# Shaping a nanobody against an acyl carrier protein

An exposed valine sits on a helix of this Bacteroidota acyl carrier protein, with leucines and a row of acidic side chains nearby. The binder is a nanobody that covers this patch. All structures and binding outcomes here are computed, not measured.

Target sequence: MNEERYHQLRDIIQIYLPEDVSVTDISKESHFTNELNINSAHLVDIVLDVEDAFDIMLENEDMEQMQTVGDALDIIETKLAKK

Starting nanobody: EVQVVESGGGLVQPGGSLRLSCAASGFSFSFEDFALGWYRQAPGNQHERVAIISGTGRTRYPDSVKGRFTISRDNAKNTGYLQMNSLKSEDTAVYYCATSRITGGRIRLDYWGQGTQVTVSS

The predicted pose of the binder on its target:
């Protein structure tokens, strides 16, 4: 796992965490909505923040696969490798 | 059943402007829960996303149209818009509106219109 990329992603996710979830509770296995309790309306906002932070564009298929923090990391790694 | 219909395309001279509309209907839930995207396809090319607006109002554009295209939405009317200014011949394409929703914690881009032709030619 790329530590720098993970920390950038965690910083993005932290913005959307509810008050009762700490950034220290995040792991690769964490589901955005089911475990981190992120409001599902913000899932697209997370996608756009990821696109900005990593200068990538997520396709429809990427967005559909993004359920956990690990899924997002895998998508980011794949898109960066193809730049 | 959700339906989206694009309108507002046409023939325009270089430097001109057009405003596209995306009328959405058939929702059993709030339009603001959906993200809206505009895509275009010229003959021989794949679809290119030219604008997206999230349900919370966040927008993003590729460099090819940034500063010239503006996406907006009127949630009360279930309608999205694409204002296209300073049009160039390379903007010639069929433009599609697409909506997405969140189902089971996933983003789904489920609802596409049939497209509206934009032709930029002198």
């Amino acid at each position: 796992m790329n530590e720098e990329r993970y920390h950038q992603l965690r910083d993005i996710i932290q913005i959307y965490l509810p008050e009762d979830v700490s950034v220290t509770d995040i792991s690769k296995e964490s589901h955005f909505t089911n475990e981190l309790n992120i409001n599902s309306a913000h899932l697209v906002d997370i996608v756009l923040d990821v696109e900005d932070a990593f200068d990538i564009m997520l396709e429809n298929e990427d967005m559909e696969q993004m359920q956990t923090v690990g899924d997002a990391l895998d998508i980011i790694e794949t898109k960066l490798a193809k730049k | 059943e959700v339906q989206v219909v694009e309108s507002g395309g046409g023939l325009v001279q270089p430097g001109g402007s057009l405003r596209l509309s995306c009328a959405a209907s058939g929702f059993s839930f709030s339009f603001e829960d959906f993200a809206l995207g505009w895509y275009r396809q010229a003959p021989g090319n794949q679809h290119e996303r030219v604008a997206i607006i999230s349900g919370t109002g966040r927008t993003r554009y590729p460099d090819s149209v940034k500063g010239r295209f503006t996406i907006s939405r009127d949630n009360a009317k279930n309608t999205g818009y694409l204002q296209m200014n300073s049009l160039k011949s390379e903007d010639t394409a069929v433009y599609y509106c697409a909506t997405s929703r969140i189902t089971g914690g996933r983003i789904r881009l489920d609802y596409w219109g049939q497209g509206t032709q934009v032709t930029v030619s002198s």

Numbering runs sequentially along each chain, with no antibody scheme, making the valine target Val44. Each mutant is built on the running best, which changes only when a substitution is carried forward.

## S54N

Binder Ser54, in CDR2, touches target Val44 and hydrogen-bonds to Asp45. Does S54N hurt binding?

Result: Yes, predicted binding suffers. Asparagine keeps the bond and meets target Leu48, but binder Thr56 loses its bond to Asp45, and binder Ile107 leaves Val44. The larger side chain may crowd its neighbours.

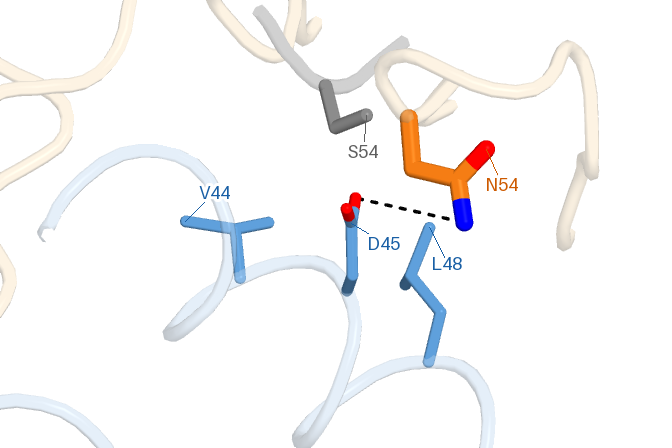
S54N, with the old side chain gray, the new one orange, and target Val44, Asp45 and Leu48 blue. Each close-up shows one of several predicted models, with close polar atoms joined by dashes; some don't hold up in repeat predictions, and the text doesn't count them.

## R60Y

Binder Arg60, in CDR2, lies against target Leu48 and forms salt bridges with Glu51 and Asp52. How should R60Y rank against the running best?

Result: Far below it in predicted binding. No reliable pose emerges, though the loss of charge pairing is a plausible cause.

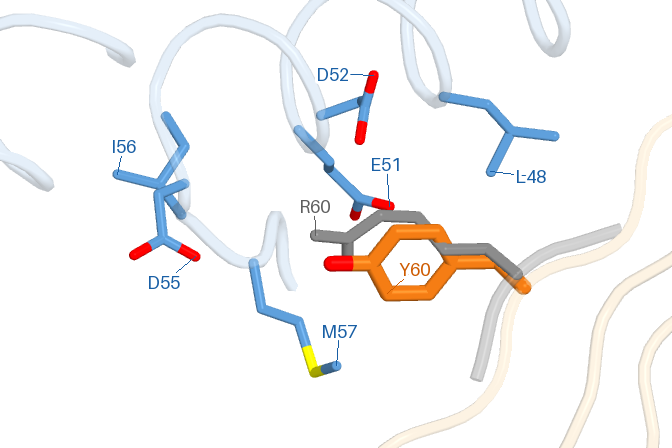
R60Y with target Leu48, Glu51, Asp52, Asp55, Ile56 and Met57.

## S54Q

S54Q lengthens the binder side chain that meets target Val44 and Asp45. Is it a gain, a loss or neutral?

Result: A predicted loss. Glutamine rests on Asp45 and bonds to it, but binder Thr56 again loses its own bond, suggesting limited room.

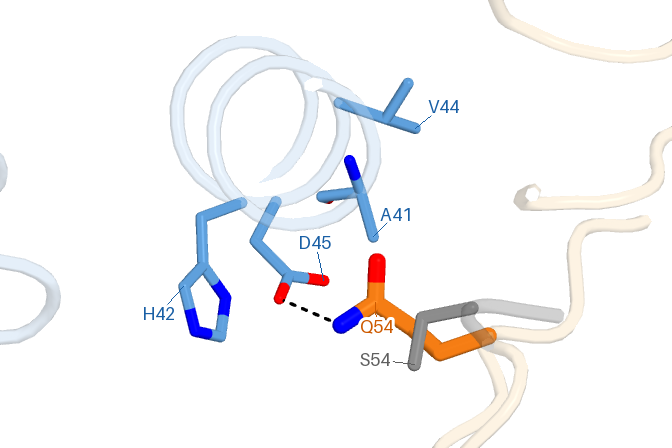
S54Q with target Ala41, His42, Val44 and Asp45, the old binder overlaid on the new pose.

## R108Q

Binder Arg108, in CDR3, only grazes target Glu64. Is R108Q likely to gain or lose affinity?

Result: Neither; predicted affinity holds. Glutamine also just brushes Glu64, so the charge seems to contribute little here.

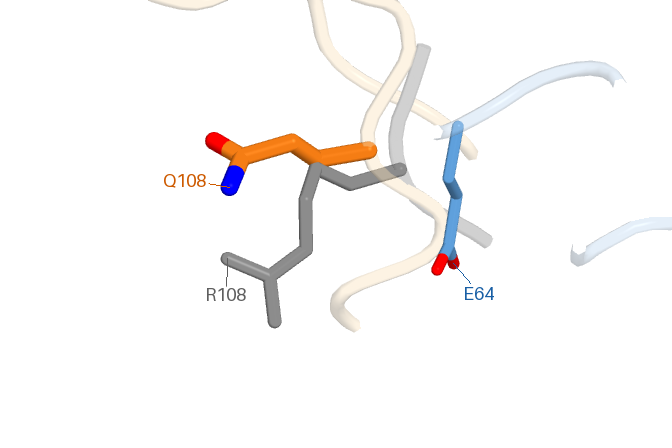
R108Q with target Glu64.

## I107L

Binder Ile107, in CDR3, nestles among target Leu43, Val44 and Met63. Does I107L hurt binding?

Result: Yes, computed binding weakens. Leucine retains Val44 and Met63 but misses Leu43. Both side chains are hydrophobic and equal in size, so their branching probably matters.

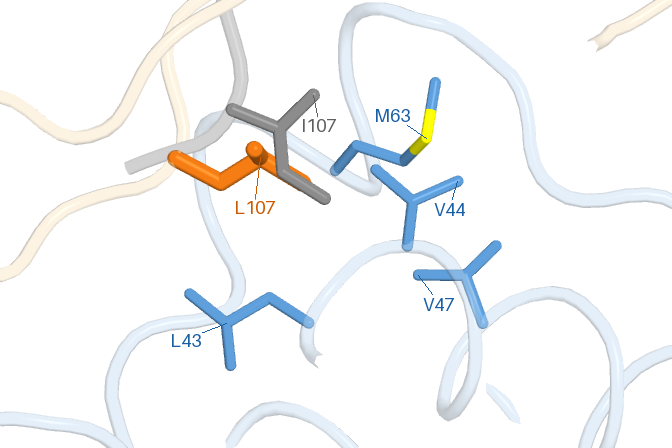
I107L with target Leu43, Val44, Val47 and Met63.

## I102W

Binder Ile102, in CDR3, rests on target Ser40 and Leu43. Where should I102W rank?

Result: Level with the running best in predicted binding. Tryptophan keeps both contacts and adds target Ala41. This spot appears to accept bulk without rewarding it.

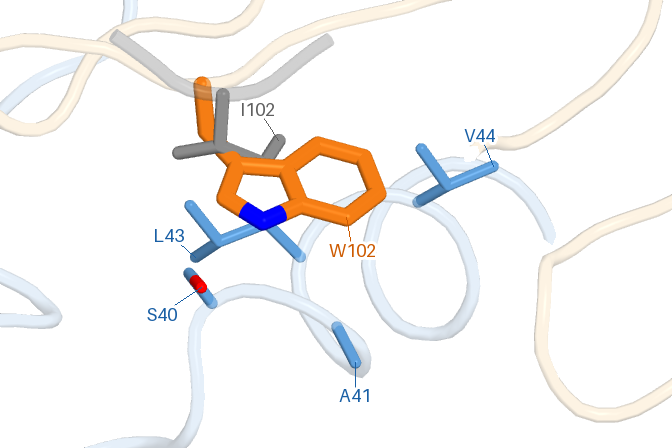
I102W with target Ser40, Ala41, Leu43 and Val44.

## T56Y

Binder Thr56, in CDR2, touches and hydrogen-bonds to target Asp45. Is T56Y a gain, a loss or neutral?

Result: Neutral, by prediction. Tyrosine gives up Asp45 and lies against target Ala41 and His42, perhaps an even trade.

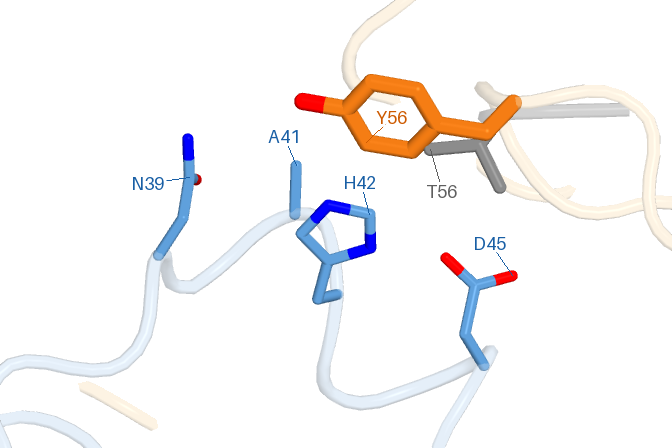
T56Y with target Asn39, Ala41, His42 and Asp45.

## R58K

Binder Arg58, in CDR2, covers target Leu48 and forms salt bridges with Asp49 and Asp52. Is R58K likely to gain or lose affinity?

Result: It is predicted to gain, and R58K is carried forward. Lysine keeps Leu48 and Asp49, drops the Asp52 bridge and packs against target Asp45. Its slimmer tip may fit the helix better while still supplying positive charge.

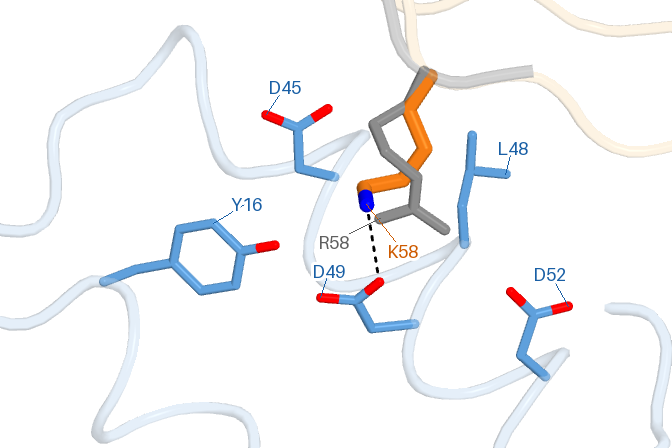
R58K with target Tyr16, Asp45, Leu48, Asp49 and Asp52.

## S54G

S54G removes the binder side chain that touches target Val44 and bonds to Asp45. Does that hurt binding?

Result: No, the prediction is essentially neutral. Glycine makes only faint contact, while binder Asp33 gains hydrogen bonds to target Asn39, Ser40 and Ala41. Binder Arg49 loses target Glu51 and Met57, and binder Ile52 loses target Leu48. These changes may cancel.

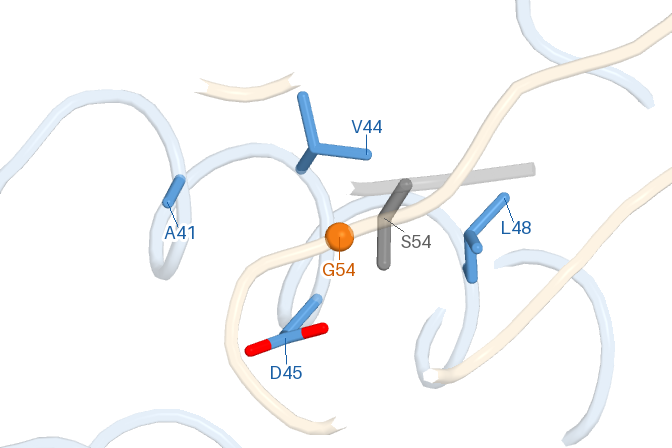
S54G with target Ala41, Val44, Asp45 and Leu48.

## R108K

R108K keeps the charge of binder Arg108, which skims target Glu64. How should it rank?

Result: Level with the running best, as modelled. Lysine is just as peripheral, which fits the indifference to glutamine.

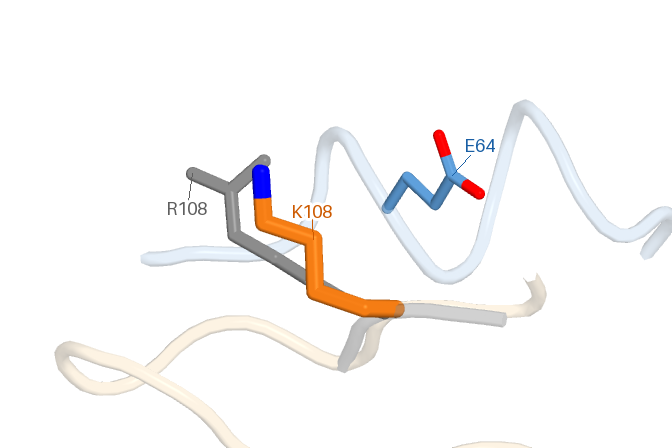
R108K with target Glu64.

## D110P

Binder Asp110, in CDR3, has no lasting contact with the target. Is D110P a gain, a loss or neutral?

Result: A predicted gain, and D110P joins R58K. Proline makes no steady contact in this mutant either, but the backbone of binder Gly104 now bonds to target Gln67, and binder Arg108 forms a salt bridge with target Glu64. Proline may steady the loop, and removing a negative charge near an acidic target could also help.

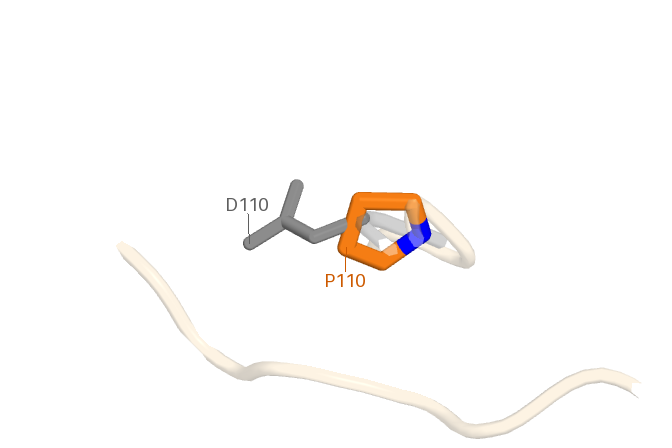
D110P, with no target residue near enough to draw.

## G105Y

Binder Gly105, in CDR3, lightly brushes target Thr33, Leu43 and Met66. Is G105Y likely to gain or lose affinity?

Result: It is predicted to lose heavily. Tyrosine reaches target His31, Thr33 and Asn34, but binder Gly104 and Arg106 lose their bonds to target Gln67, and binder Lys58 stops packing against target Asp49. The loop may need glycine's small size or flexibility.

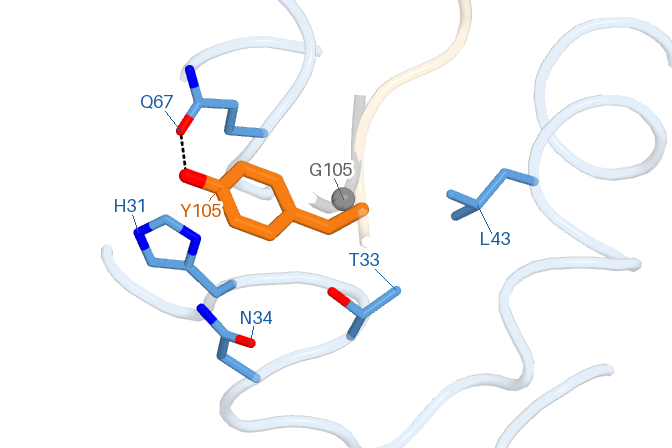
G105Y with target His31, Thr33, Asn34, Leu43 and Gln67.

## I107L with Lys58 and Pro110

Binder Ile107 still meets target Leu43, Val44 and Met63, and now shares a backbone hydrogen bond with Glu64. Does I107L hurt binding in this setting?

Result: Yes, predicted binding suffers. Leucine preserves these contacts, so they do not explain the drop. Farther away, binder Tyr39 and Pro62 lose their packing against target Asn60 and Met57, possibly because different branching alters how the nanobody sits.

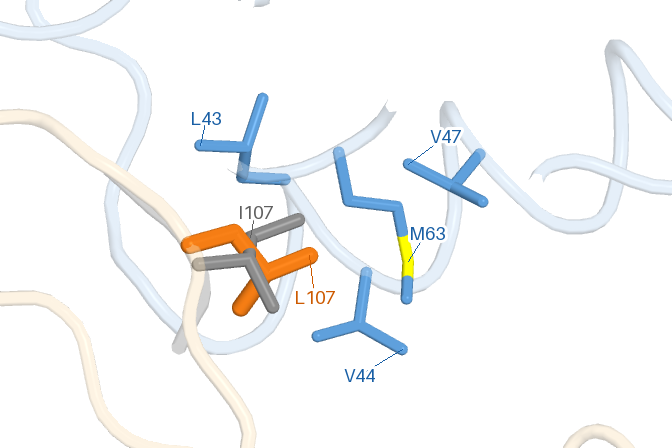
I107L with target Leu43, Val44, Val47 and Met63.

## I107R

I107R puts a charge where binder Ile107 contacts target Leu43, Val44, Met63 and the Glu64 backbone. Where should it rank?

Result: Far below the running best in computed binding. Arginine finds no stable contact and the pose shifts, with binder Ile102 moving from target Ser40 to Val44 and Met63. The hydrophobic patch probably cannot accommodate a long, charged side chain.

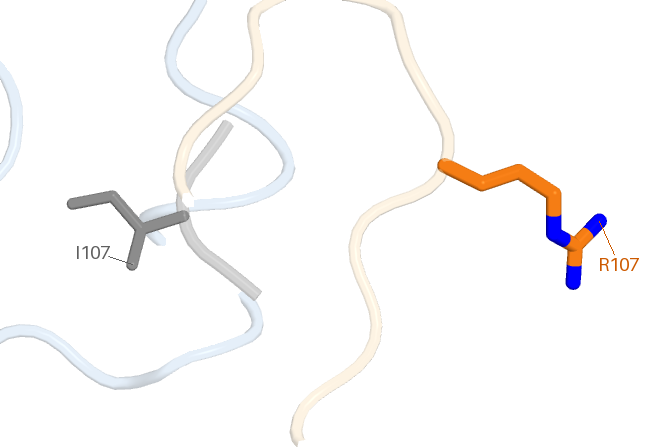
I107R, the old binder overlaid on the new pose, with no target residue near enough to draw.

## S54E

S54E places an acid where binder Ser54 meets target Val44 and Asp45. Is it a gain, a loss or neutral?

Result: A large predicted loss, with no dependable pose. Glutamate likely adds repulsion from Asp45 to the crowding inferred for asparagine and glutamine.

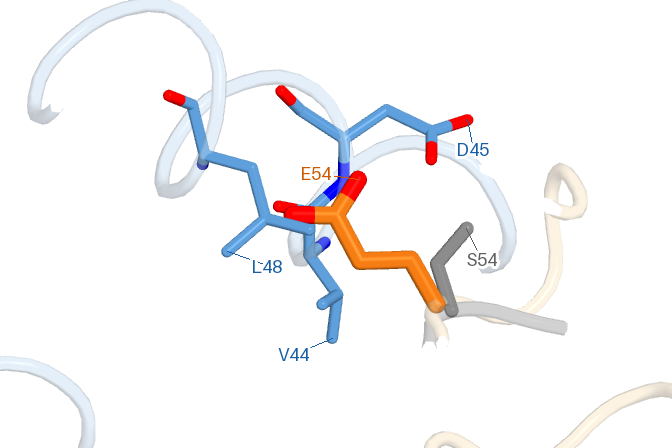
S54E overlaid on the earlier design's pose, with target Val44, Asp45 and Leu48.

## A35L

Binder Ala35, in CDR1, touches target Val44. Is A35L likely to gain or lose affinity?

Result: It is expected to gain, and A35L is carried forward. Leucine also meets Val44, probably covering it more fully. Binder Thr56 and Leu109 add contacts with target Ala41 and Glu61, and binder Arg106 gains a salt bridge to target Glu64, although binder Tyr39, Lys58 and Pro62 lose some packing.

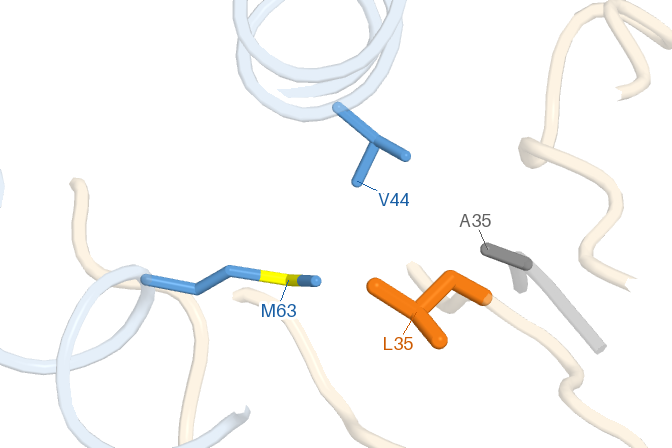
A35L with target Val44 and Met63.

## G105Y with Leu35

Binder Gly105 now just skims target Thr33 and Leu43. Does G105Y hurt binding here?

Result: Yes, predicted binding suffers badly. Tyrosine lies against target Thr33 and Gln67, but binder Asp33 loses its bond to target Ser40, and binder Thr56 its packing against target Ala41 and Asp45. Bulk here again seems to disturb distant contacts.

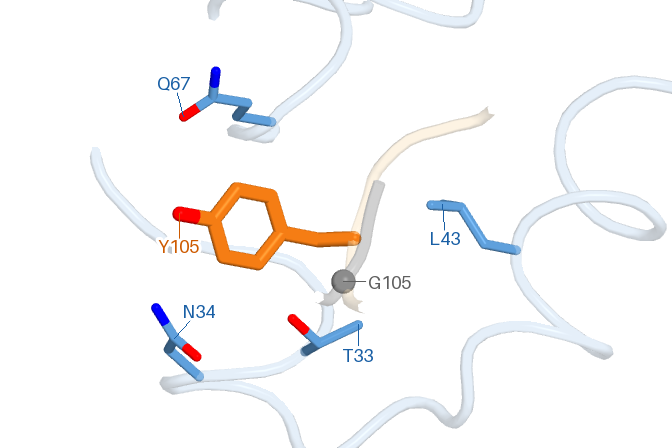
G105Y with target Thr33, Asn34, Leu43 and Gln67.

## What does this target want from a binder?

The overall best design combines R58K, D110P and A35L, and its predicted binding is far better than that of the start.

Final nanobody: EVQVVESGGGLVQPGGSLRLSCAASGFSFSFEDFLLGWYRQAPGNQHERVAIISGTGKTRYPDSVKGRFTISRDNAKNTGYLQMNSLKSEDTAVYYCATSRITGGRIRLPYWGQGTQVTVSS

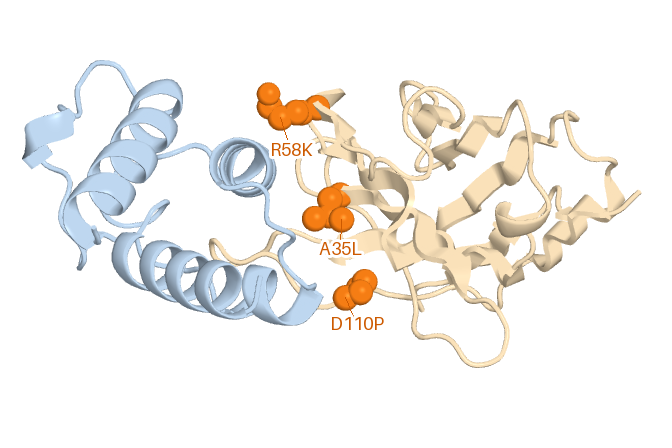
The final complex, with the target pale blue, the binder pale orange, and the R58K, D110P and A35L side chains as orange spheres.

The predictions favor well-fitted hydrophobic cover for target Leu43, Val44 and Met63, supplied by leucine at binder position 35 and isoleucine at 107. Alongside it, they favor positive side chains that cross target Leu48 to reach the acids: binder Lys58 for target Asp49, and binder Arg60 for target Glu51 and Asp52.

In the binder, position 54 does best when small, as serine or glycine, and CDR3 does best with Gly105 and Pro110. Positions 56, 102 and 108 tolerate the substitutions tried. The predictions argue against larger or acidic side chains at 54, tyrosine at 60 or 105, and leucine or arginine at 107.